User: The target is Septicolysin, from Fungi incertae sedis, possibly just one domain of it: MRLAEALILRADLDKSITDLKNRIVNNSLVQDGTKPAEDPERLFTELYAKIQELEDLIVRINSTNLAVKTDSGLSITSAIAKRDSLEKLHRILDAVSSHANTTVNRYSKTEILNVATVDIVALRKKIDKLAKERREIDVQIQAANWTNELV

The starting design is a 72-residue minibinder: SELVKKLDKKGLELLLAHVKREIKNFEEIVEEDPSEEGEEYGEREVKIVMPNYTYEDYKEFKKDAEERLKEM

Predicted complex (target, then binder):
């Protein structure tokens, strides 16, 4: 099975487990003298099996993410961490740039001008570079997910 | 897209099947509850595999994967 297929299966197992939880809850209490529409014992047996399958799949996915390298030579785990770090930094710098630029464009009530203490042009250039780097590494992660086998 | 160019035939077939499923799921959610932000709801359930891509990106992947598979 390919790593991307395993990621899809993990999402499908989570959905199935939520569905089983709801069915068990709906069949856990009945009026005395009646029977539940579905046997809770059967539903619990299926739930425990799917929980074990999910646990085993998570271990295999994480093992694969550590073993497989992207085109840049980083493990998938390392590439994901780098992508997420670039995204976090991009959001922070974007917020700083937006605030400093908005403040420069507005007068103050005290007639004292507001001035930026950061180089807005340099920040914008850095923001664009971070966005490009994040996109490039994300393509590498996705290519690795769709082309590599689960261990 | 750049991703589509990097995949082998099996990878393209799997991606195409996945994006078709995602497109269908999004459209079904919007039809059931038009007042919801269906993309955000879809992101929570469906974008675990490809978290940084929009509904429009999925339609582009579908088109590009179909075109490339015809040439293979």
């Amino acid at each position: 099975m390919r790593l991307a297929e395993a990621l899809i299966l993990r999402a499908d197992l989570d959905k199935s487990i939520t569905d089983l939880k709801n069915r068990i809850v709906n069949n856990s209490l009945v009026q005395d003298g009646t029977k539940p529409a579905e046997d809770p014992e059967r539903l619990f047996t299926e739930l425990y099996a799917k929980i074990q399958e999910l646990e085993d799949l998570i271990v295999r996915i994480n093992s694969t993410n550590l073993a497989v390298k992207t085109d840049s030579g980083l493990s998938i785990t390392s590439a994901i961490a780098k992508r997420d770090s670039l995204e976090k930094l991009h959001r922070i710098l974007d917020a700083v740039s937006s605030h400093a630029n908005t403040t420069v464009n507005r007068y103050s009530k005290t007639e004292i001008l507001n001035v930026a203490t950061v180089d807005i042009v340099a920040l914008r250039k850095k923001i664009d570079k971070l966005a490009k780097e994040r996109r490039e590494i994300d393509v590498q992660i996705q290519a690795a997910n769709w082309t590599n086998e689960l261990v | 897209s750049e991703l589509v160019k990097k995949l082998d035939k099996k990878g393209l077939e799997l991606l195409l099947a996945h994006v078709k499923r995602e497109i269908k799921n999004f459209e079904e959610i919007v039809e059931e509850d038009p007042s919801e932000e269906g993309e955000e709801y879809g992101e929570r359930e469906v974008k675990i595999v490809m978290p940084n891509y929009t509904y429009e990106d999925y339609k582009e992947f579908k088109k590009d994967a179909e075109e490339r598979l015809k040439e293979m």

Where does it sit?

Model: On a mostly helical surface. The binder's first two helices and the loop between them cover target Val139, Ala143 and Trp146, while the loop after its third helix reaches target Leu7, Ile8 and Gln142. Charged target residues, including Arg2, Asp12, Asp71 and Glu149, border the patch. All structures and binding outcomes here are computational estimates, and none has been measured.

User: What happens with K10Q and M50D together?

Model: Computed binding goes down sharply, and the variant has no reliable placement on the target. In the starting design, binder Lys10 forms a salt bridge with target Glu149, despite lying near the like-charged Arg2, and binder Met50 rests against target Gln142 and Trp146. Losing the charge pair could hurt, as could putting a carboxylate beside an aromatic ring, but the two effects cannot be separated. The starting design remains the parent sequence.

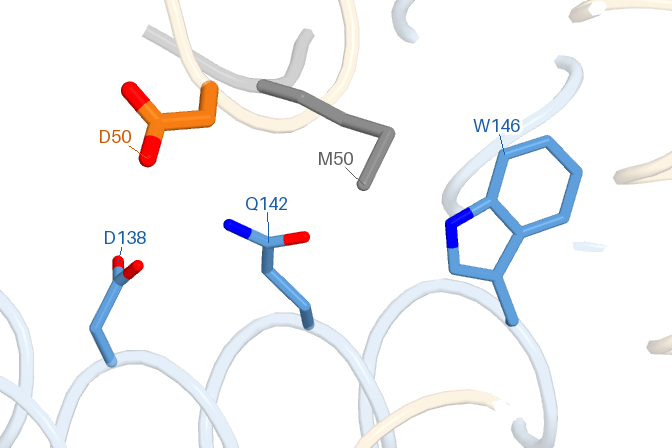
M50D near target Asp138, Gln142 and Trp146, with the old side chain in gray, the new one in orange and target residues in blue. These views use one predicted model apiece and draw its polar contacts as dashes; the text follows the consensus of the predictions, so the two can differ.

User: What about F61L?

Model: It is predicted to bind better and becomes the parent sequence. Neither side chain at this position in the binder's fourth helix makes lasting contact with the target, and binder Tyr53 actually loses its hydrogen bond and packing with target Asp138. The contacts do not explain the gain, though a smaller side chain might let the helices settle differently.

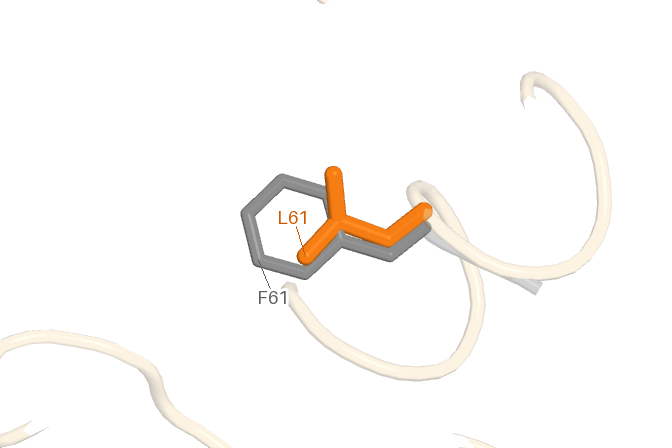
F61L, with no target residue close enough to draw.

User: And H18I with E45D?

Model: That variant ranks far lower. Binder Ile18, in the second helix, touches target Ile8 and Trp146 just as histidine does, and position 45 in the third helix has no stable target contact in either form. Binder Val49 gains contact with Trp146, but binder Arg21 loses its salt bridge to target Asp12. The flat histidine ring may fit better than a branched side chain, although neither mutation is tested alone.

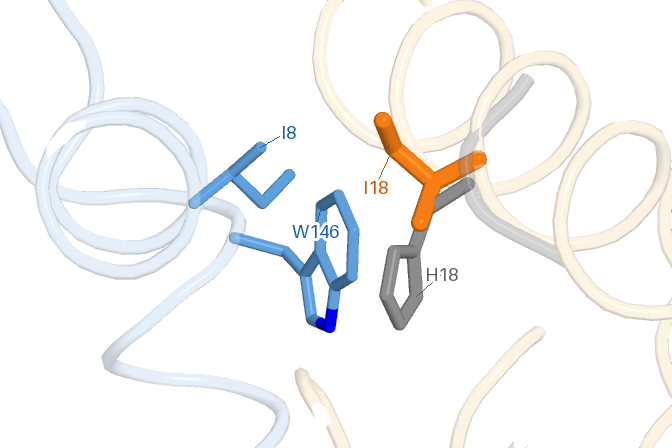
H18I beside target Ile8 and Trp146.

User: How does E2Y do?

Model: Predicted affinity decreases greatly. Glu2, in the binder's first helix, lies against target Val139. Tyrosine keeps that contact, reaches target Ala143 and hydrogen-bonds to target Asp71. However, alongside other rearrangements, binder Lys6 leaves Val139 and binder Leu7 leaves Ala143. The ring may win its contacts by displacing its neighbours, so the parent keeps Glu2.

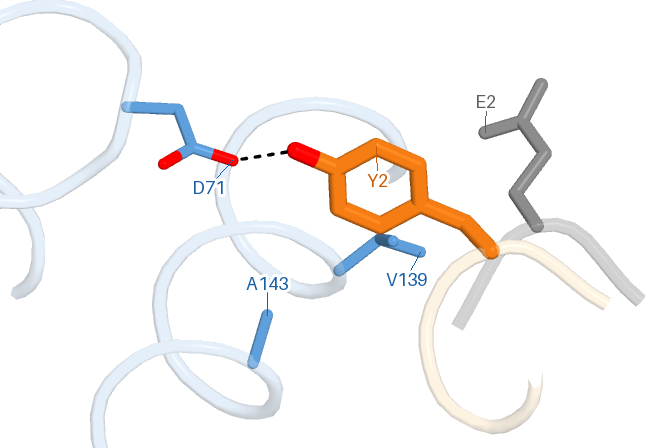
E2Y with target Asp71, Val139 and Ala143.

User: What does L15F do?

Model: It is far inferior by the score. Both side chains touch target Trp146 from the binder's second helix, but with phenylalanine the binder shifts. Binder Lys47 and Ile48 form new backbone hydrogen bonds to target Arg83 and Arg10, while binder Val49 loses target Leu7 and Ile8 and its backbone hydrogen bond to Gln142. The drop may reflect this altered placement more than the ring itself.

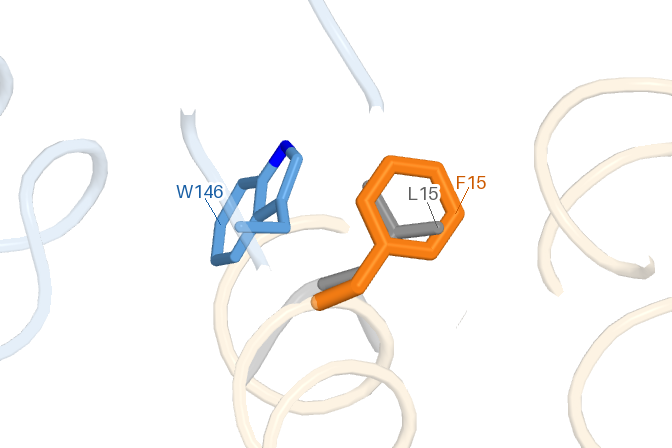
L15F next to target Trp146.

User: What about combining R21K and V46L?

Model: The pair ranks higher, and both mutations enter the parent sequence. Binder Arg21 forms a salt bridge with target Asp12, which lysine only grazes in this model. Position 46, in the third helix, has no persistent target contact before or after. Elsewhere, binder Glu45 gains a salt bridge to target Lys15 and binder Asn52 a hydrogen bond to target Arg134, while Val49 loses its backbone bond to Gln142. The new polar contacts may help, but neither mutation can take the credit alone.

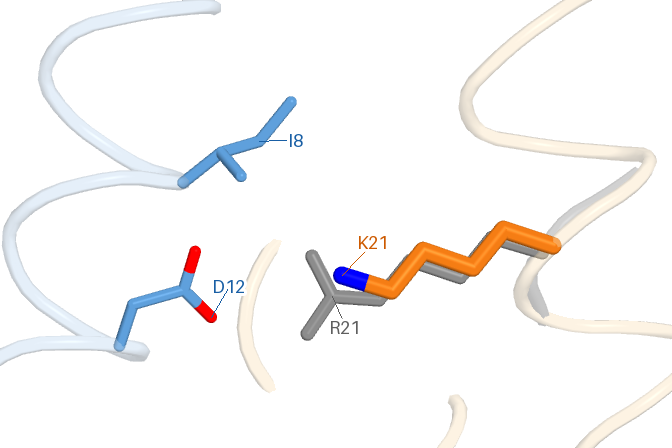
R21K near target Ile8 and Asp12.

User: And L7F?

Model: It is predicted to bind worse. Binder Leu7, in the loop after the first helix, nestles against target Ala143 and Trp146, and phenylalanine touches the same residues. Binder Leu3 picks up target Val139, but binder Val49 loses the target's own Leu7. Perhaps the bulkier ring disturbs the fit across the patch. The parent keeps leucine.

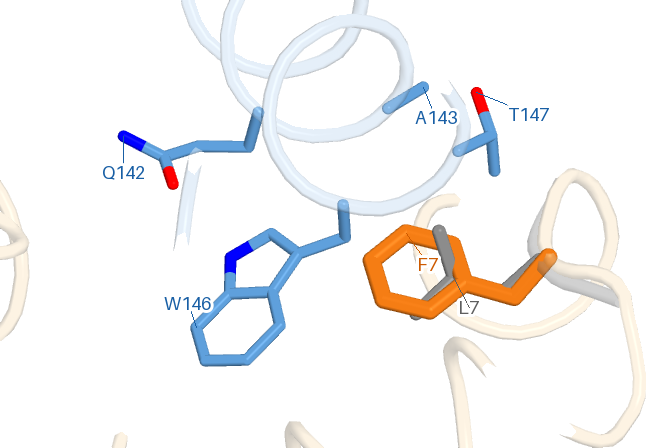
L7F among target Gln142, Ala143, Trp146 and Thr147.

User: How does M50W fare?

Model: Computed binding drops steeply. In the current parent, binder Met50 leans on target Gln142, whereas tryptophan contacts target Trp146 instead. The salt bridge from binder Glu45 to target Lys15 disappears, as do the hydrogen bonds from binder Asn52 to target Arg134 and Asp138. A large, rigid ring probably unsettles a loop that accommodates flexible methionine.

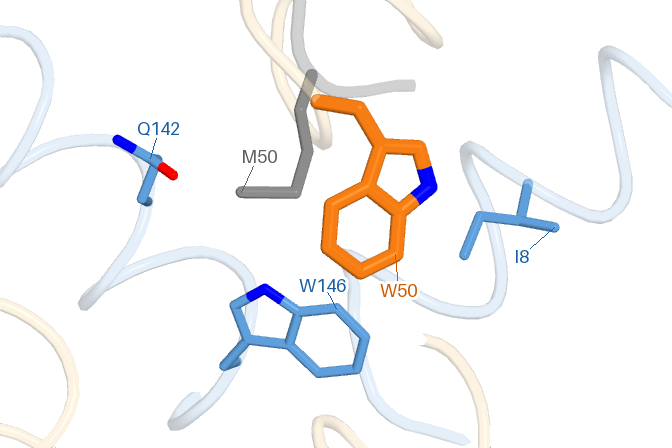
M50W with target Ile8, Gln142 and Trp146.

User: What about E39I?

Model: Predicted affinity increases, and the mutation joins the parent sequence. Position 39, in the binder's third helix, makes no regular target contact as glutamate or isoleucine. The only contact change is that binder Asn52 loses its hydrogen bond to target Arg134, which does not explain the gain. An effect on the binder's own fold is possible.

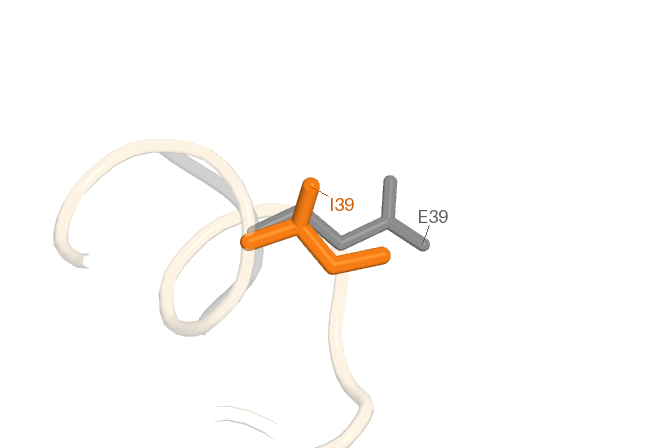
E39I, with no target residue near enough to be shown.

User: What is the effect of L14A?

Model: It ranks lower than the parent. From the second helix, binder Leu14 spans target Arg2, Glu5 and Trp146. Alanine keeps Glu5 and Trp146 but no longer reaches Arg2. Long charged side chains have nonpolar stems, and leucine probably covers these better than a methyl group can.

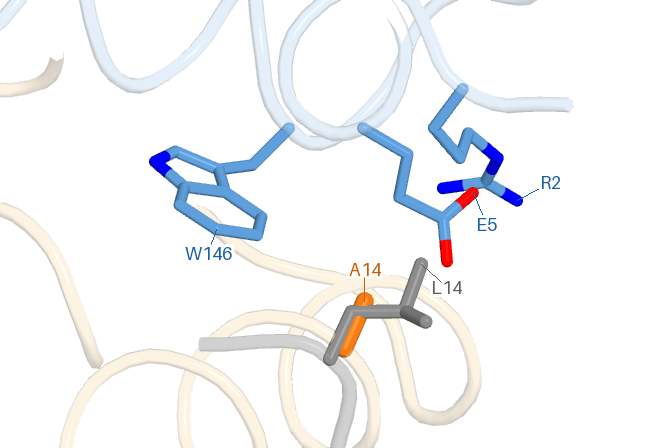
L14A facing target Arg2, Glu5 and Trp146.

User: And K6E together with L15P?

Model: The variant is predicted to bind much worse, and its position on the target is uncertain. In the parent, binder Lys6 pairs with target Asp71 and lies across Val139 and Ala143, while binder Leu15 meets target Trp146. Glutamate would face a like charge, and proline tends to break a helix. Either could be responsible, and neither is kept.

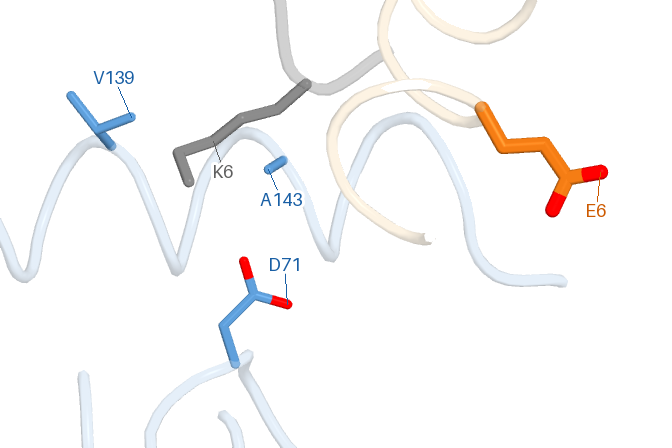
K6E near target Asp71, Val139 and Ala143, with the variant laid onto the earlier design's pose.

User: What does M50T give?

Model: A large decrease in predicted affinity. Binder Met50 sits against target Gln142, but threonine only brushes Gln142 and Trp146. The loop's contacts reorganize: binder Pro51 meets Gln142, binder Val49 trades target Ile8 for Ala4 and Trp146, and binder Asn52 lets go of target Asp138. Taken with the tryptophan result, this suggests that the position needs both reach and flexibility, and methionine stays.

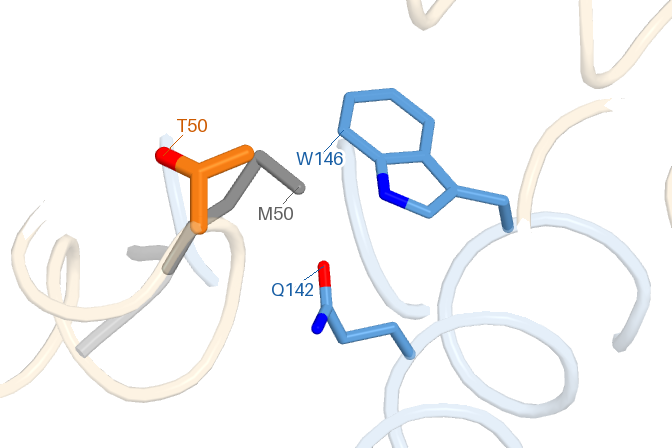
M50T beside target Gln142 and Trp146.

User: What if L15F is made in the current parent?

Model: Here computed binding is essentially unchanged, so leucine stays. Binder Phe15 again touches target Trp146, and the only contact lost is between binder Glu2 and target Val139. This parent carries R21K, V46L and E39I, which the earlier one lacks. Tolerance for the ring therefore seems to depend on the rest of the binder, and it brings no gain in either setting.

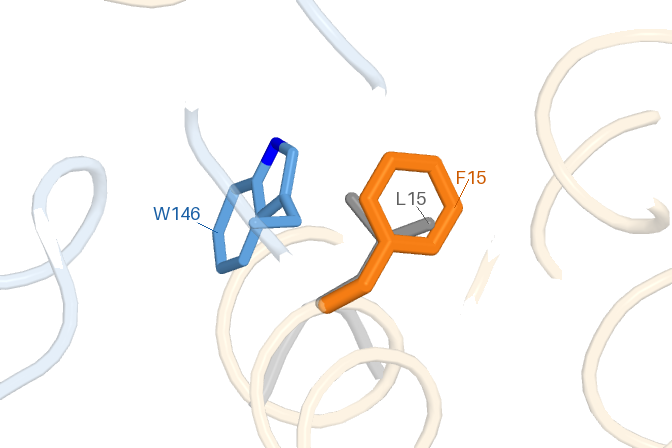
L15F alongside target Trp146.

User: How about L14Y?

Model: It ranks far below the parent. Tyrosine touches target Arg2, Glu5 and Trp146, as binder Leu14 does, but nearby binder Lys10 loses its salt bridge to target Glu149. The ring may crowd this corner. Since alanine also does worse, a medium-sized side chain appears to fit best.

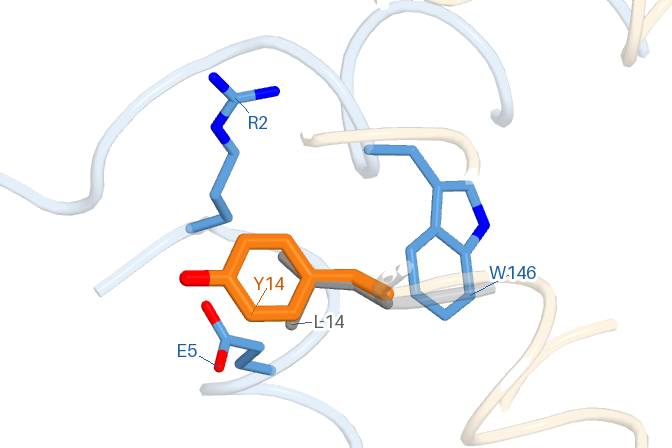
L14Y with target Arg2, Glu5 and Trp146.

User: And G11I?

Model: It is much inferior by the score, and no dependable bound arrangement emerges. Binder Gly11, in the second helix, makes only glancing contact with target Arg2 and Trp146. Having no side chain may be what lets the helix approach so closely, leaving no room for isoleucine. Glycine is retained.

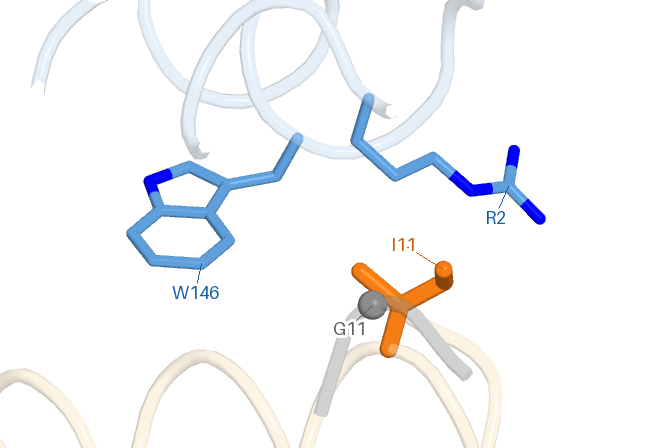
G11I near target Arg2 and Trp146.

User: What happens with N52I?

Model: It ranks about level with the parent, which keeps asparagine. Binder Asn52, in the loop after the third helix, touches and hydrogen-bonds to target Asp138. Isoleucine gives up that bond but lies against both Asp138 and Arg135, while binder Glu2 loses target Val139. The added packing may offset the lost bond.

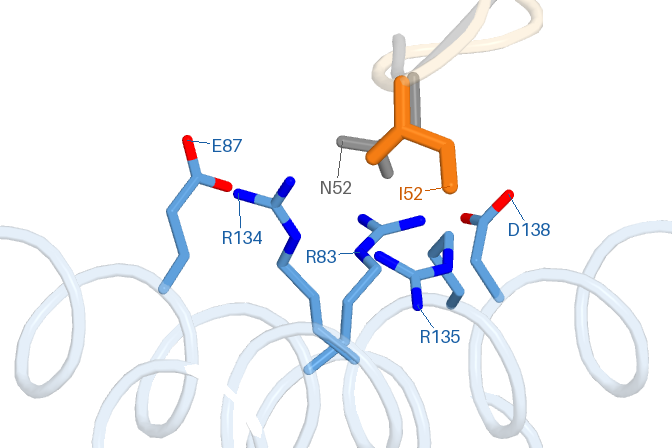
N52I with target Arg83, Glu87, Arg134, Arg135 and Asp138.

User: Which design is best overall?

Model: The one carrying R21K, E39I, V46L and F61L: SELVKKLDKKGLELLLAHVKKEIKNFEEIVEEDPSEEGIEYGERELKIVMPNYTYEDYKELKKDAEERLKEM

It is predicted to bind far better than the starting design, with a confidently modelled interface in which binder Lys21 does form a salt bridge with target Asp12. Its other three mutations lie at positions without stable target contacts, so their effects, if any, are presumably indirect.

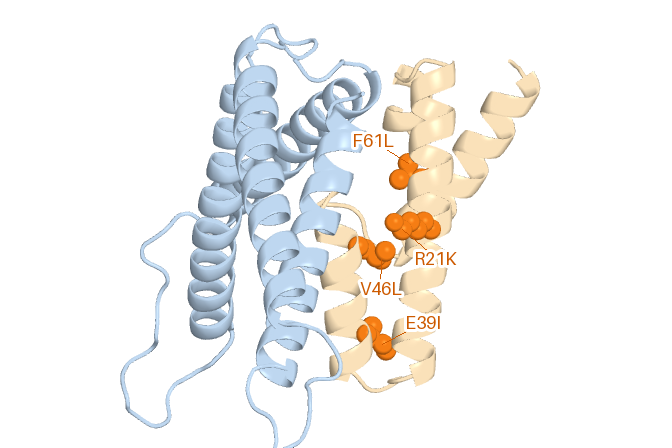
The final complex, with the target in pale blue, the binder in pale orange and side chains that differ from the start as orange spheres.

User: So what does this target want from a binder?

Model: The predictions favor a close, mostly nonpolar fit around target Trp146, supplied by binder Leu7, Leu14, Leu15 and His18, with glycine at position 11. Binder Leu3 covers target Gln142 and Ala143, Val49 covers target Leu7 and Ile8, and a long, flexible Met50 lies against Gln142.

Around that centre, the favored design pairs opposite charges: binder Lys6 with target Asp71, Asp8 with Arg2, Lys10 with Glu149, Lys21 with Asp12 and Glu45 with Lys15, though none is isolated by a single mutation. Position 52 accepts either asparagine or isoleucine, and the fold scores well with Ile39, Leu46 and Leu61 behind the interface.

The predictions argue against aromatic replacements at binder positions 2, 7, 14 and 50, shortening Leu14 or Met50, and adding bulk at position 11. Phenylalanine at 15 is neutral at best. Charge reversal at 6, proline at 15, aspartate at 50 and isoleucine at 18 also warrant caution, although each appears only alongside another mutation.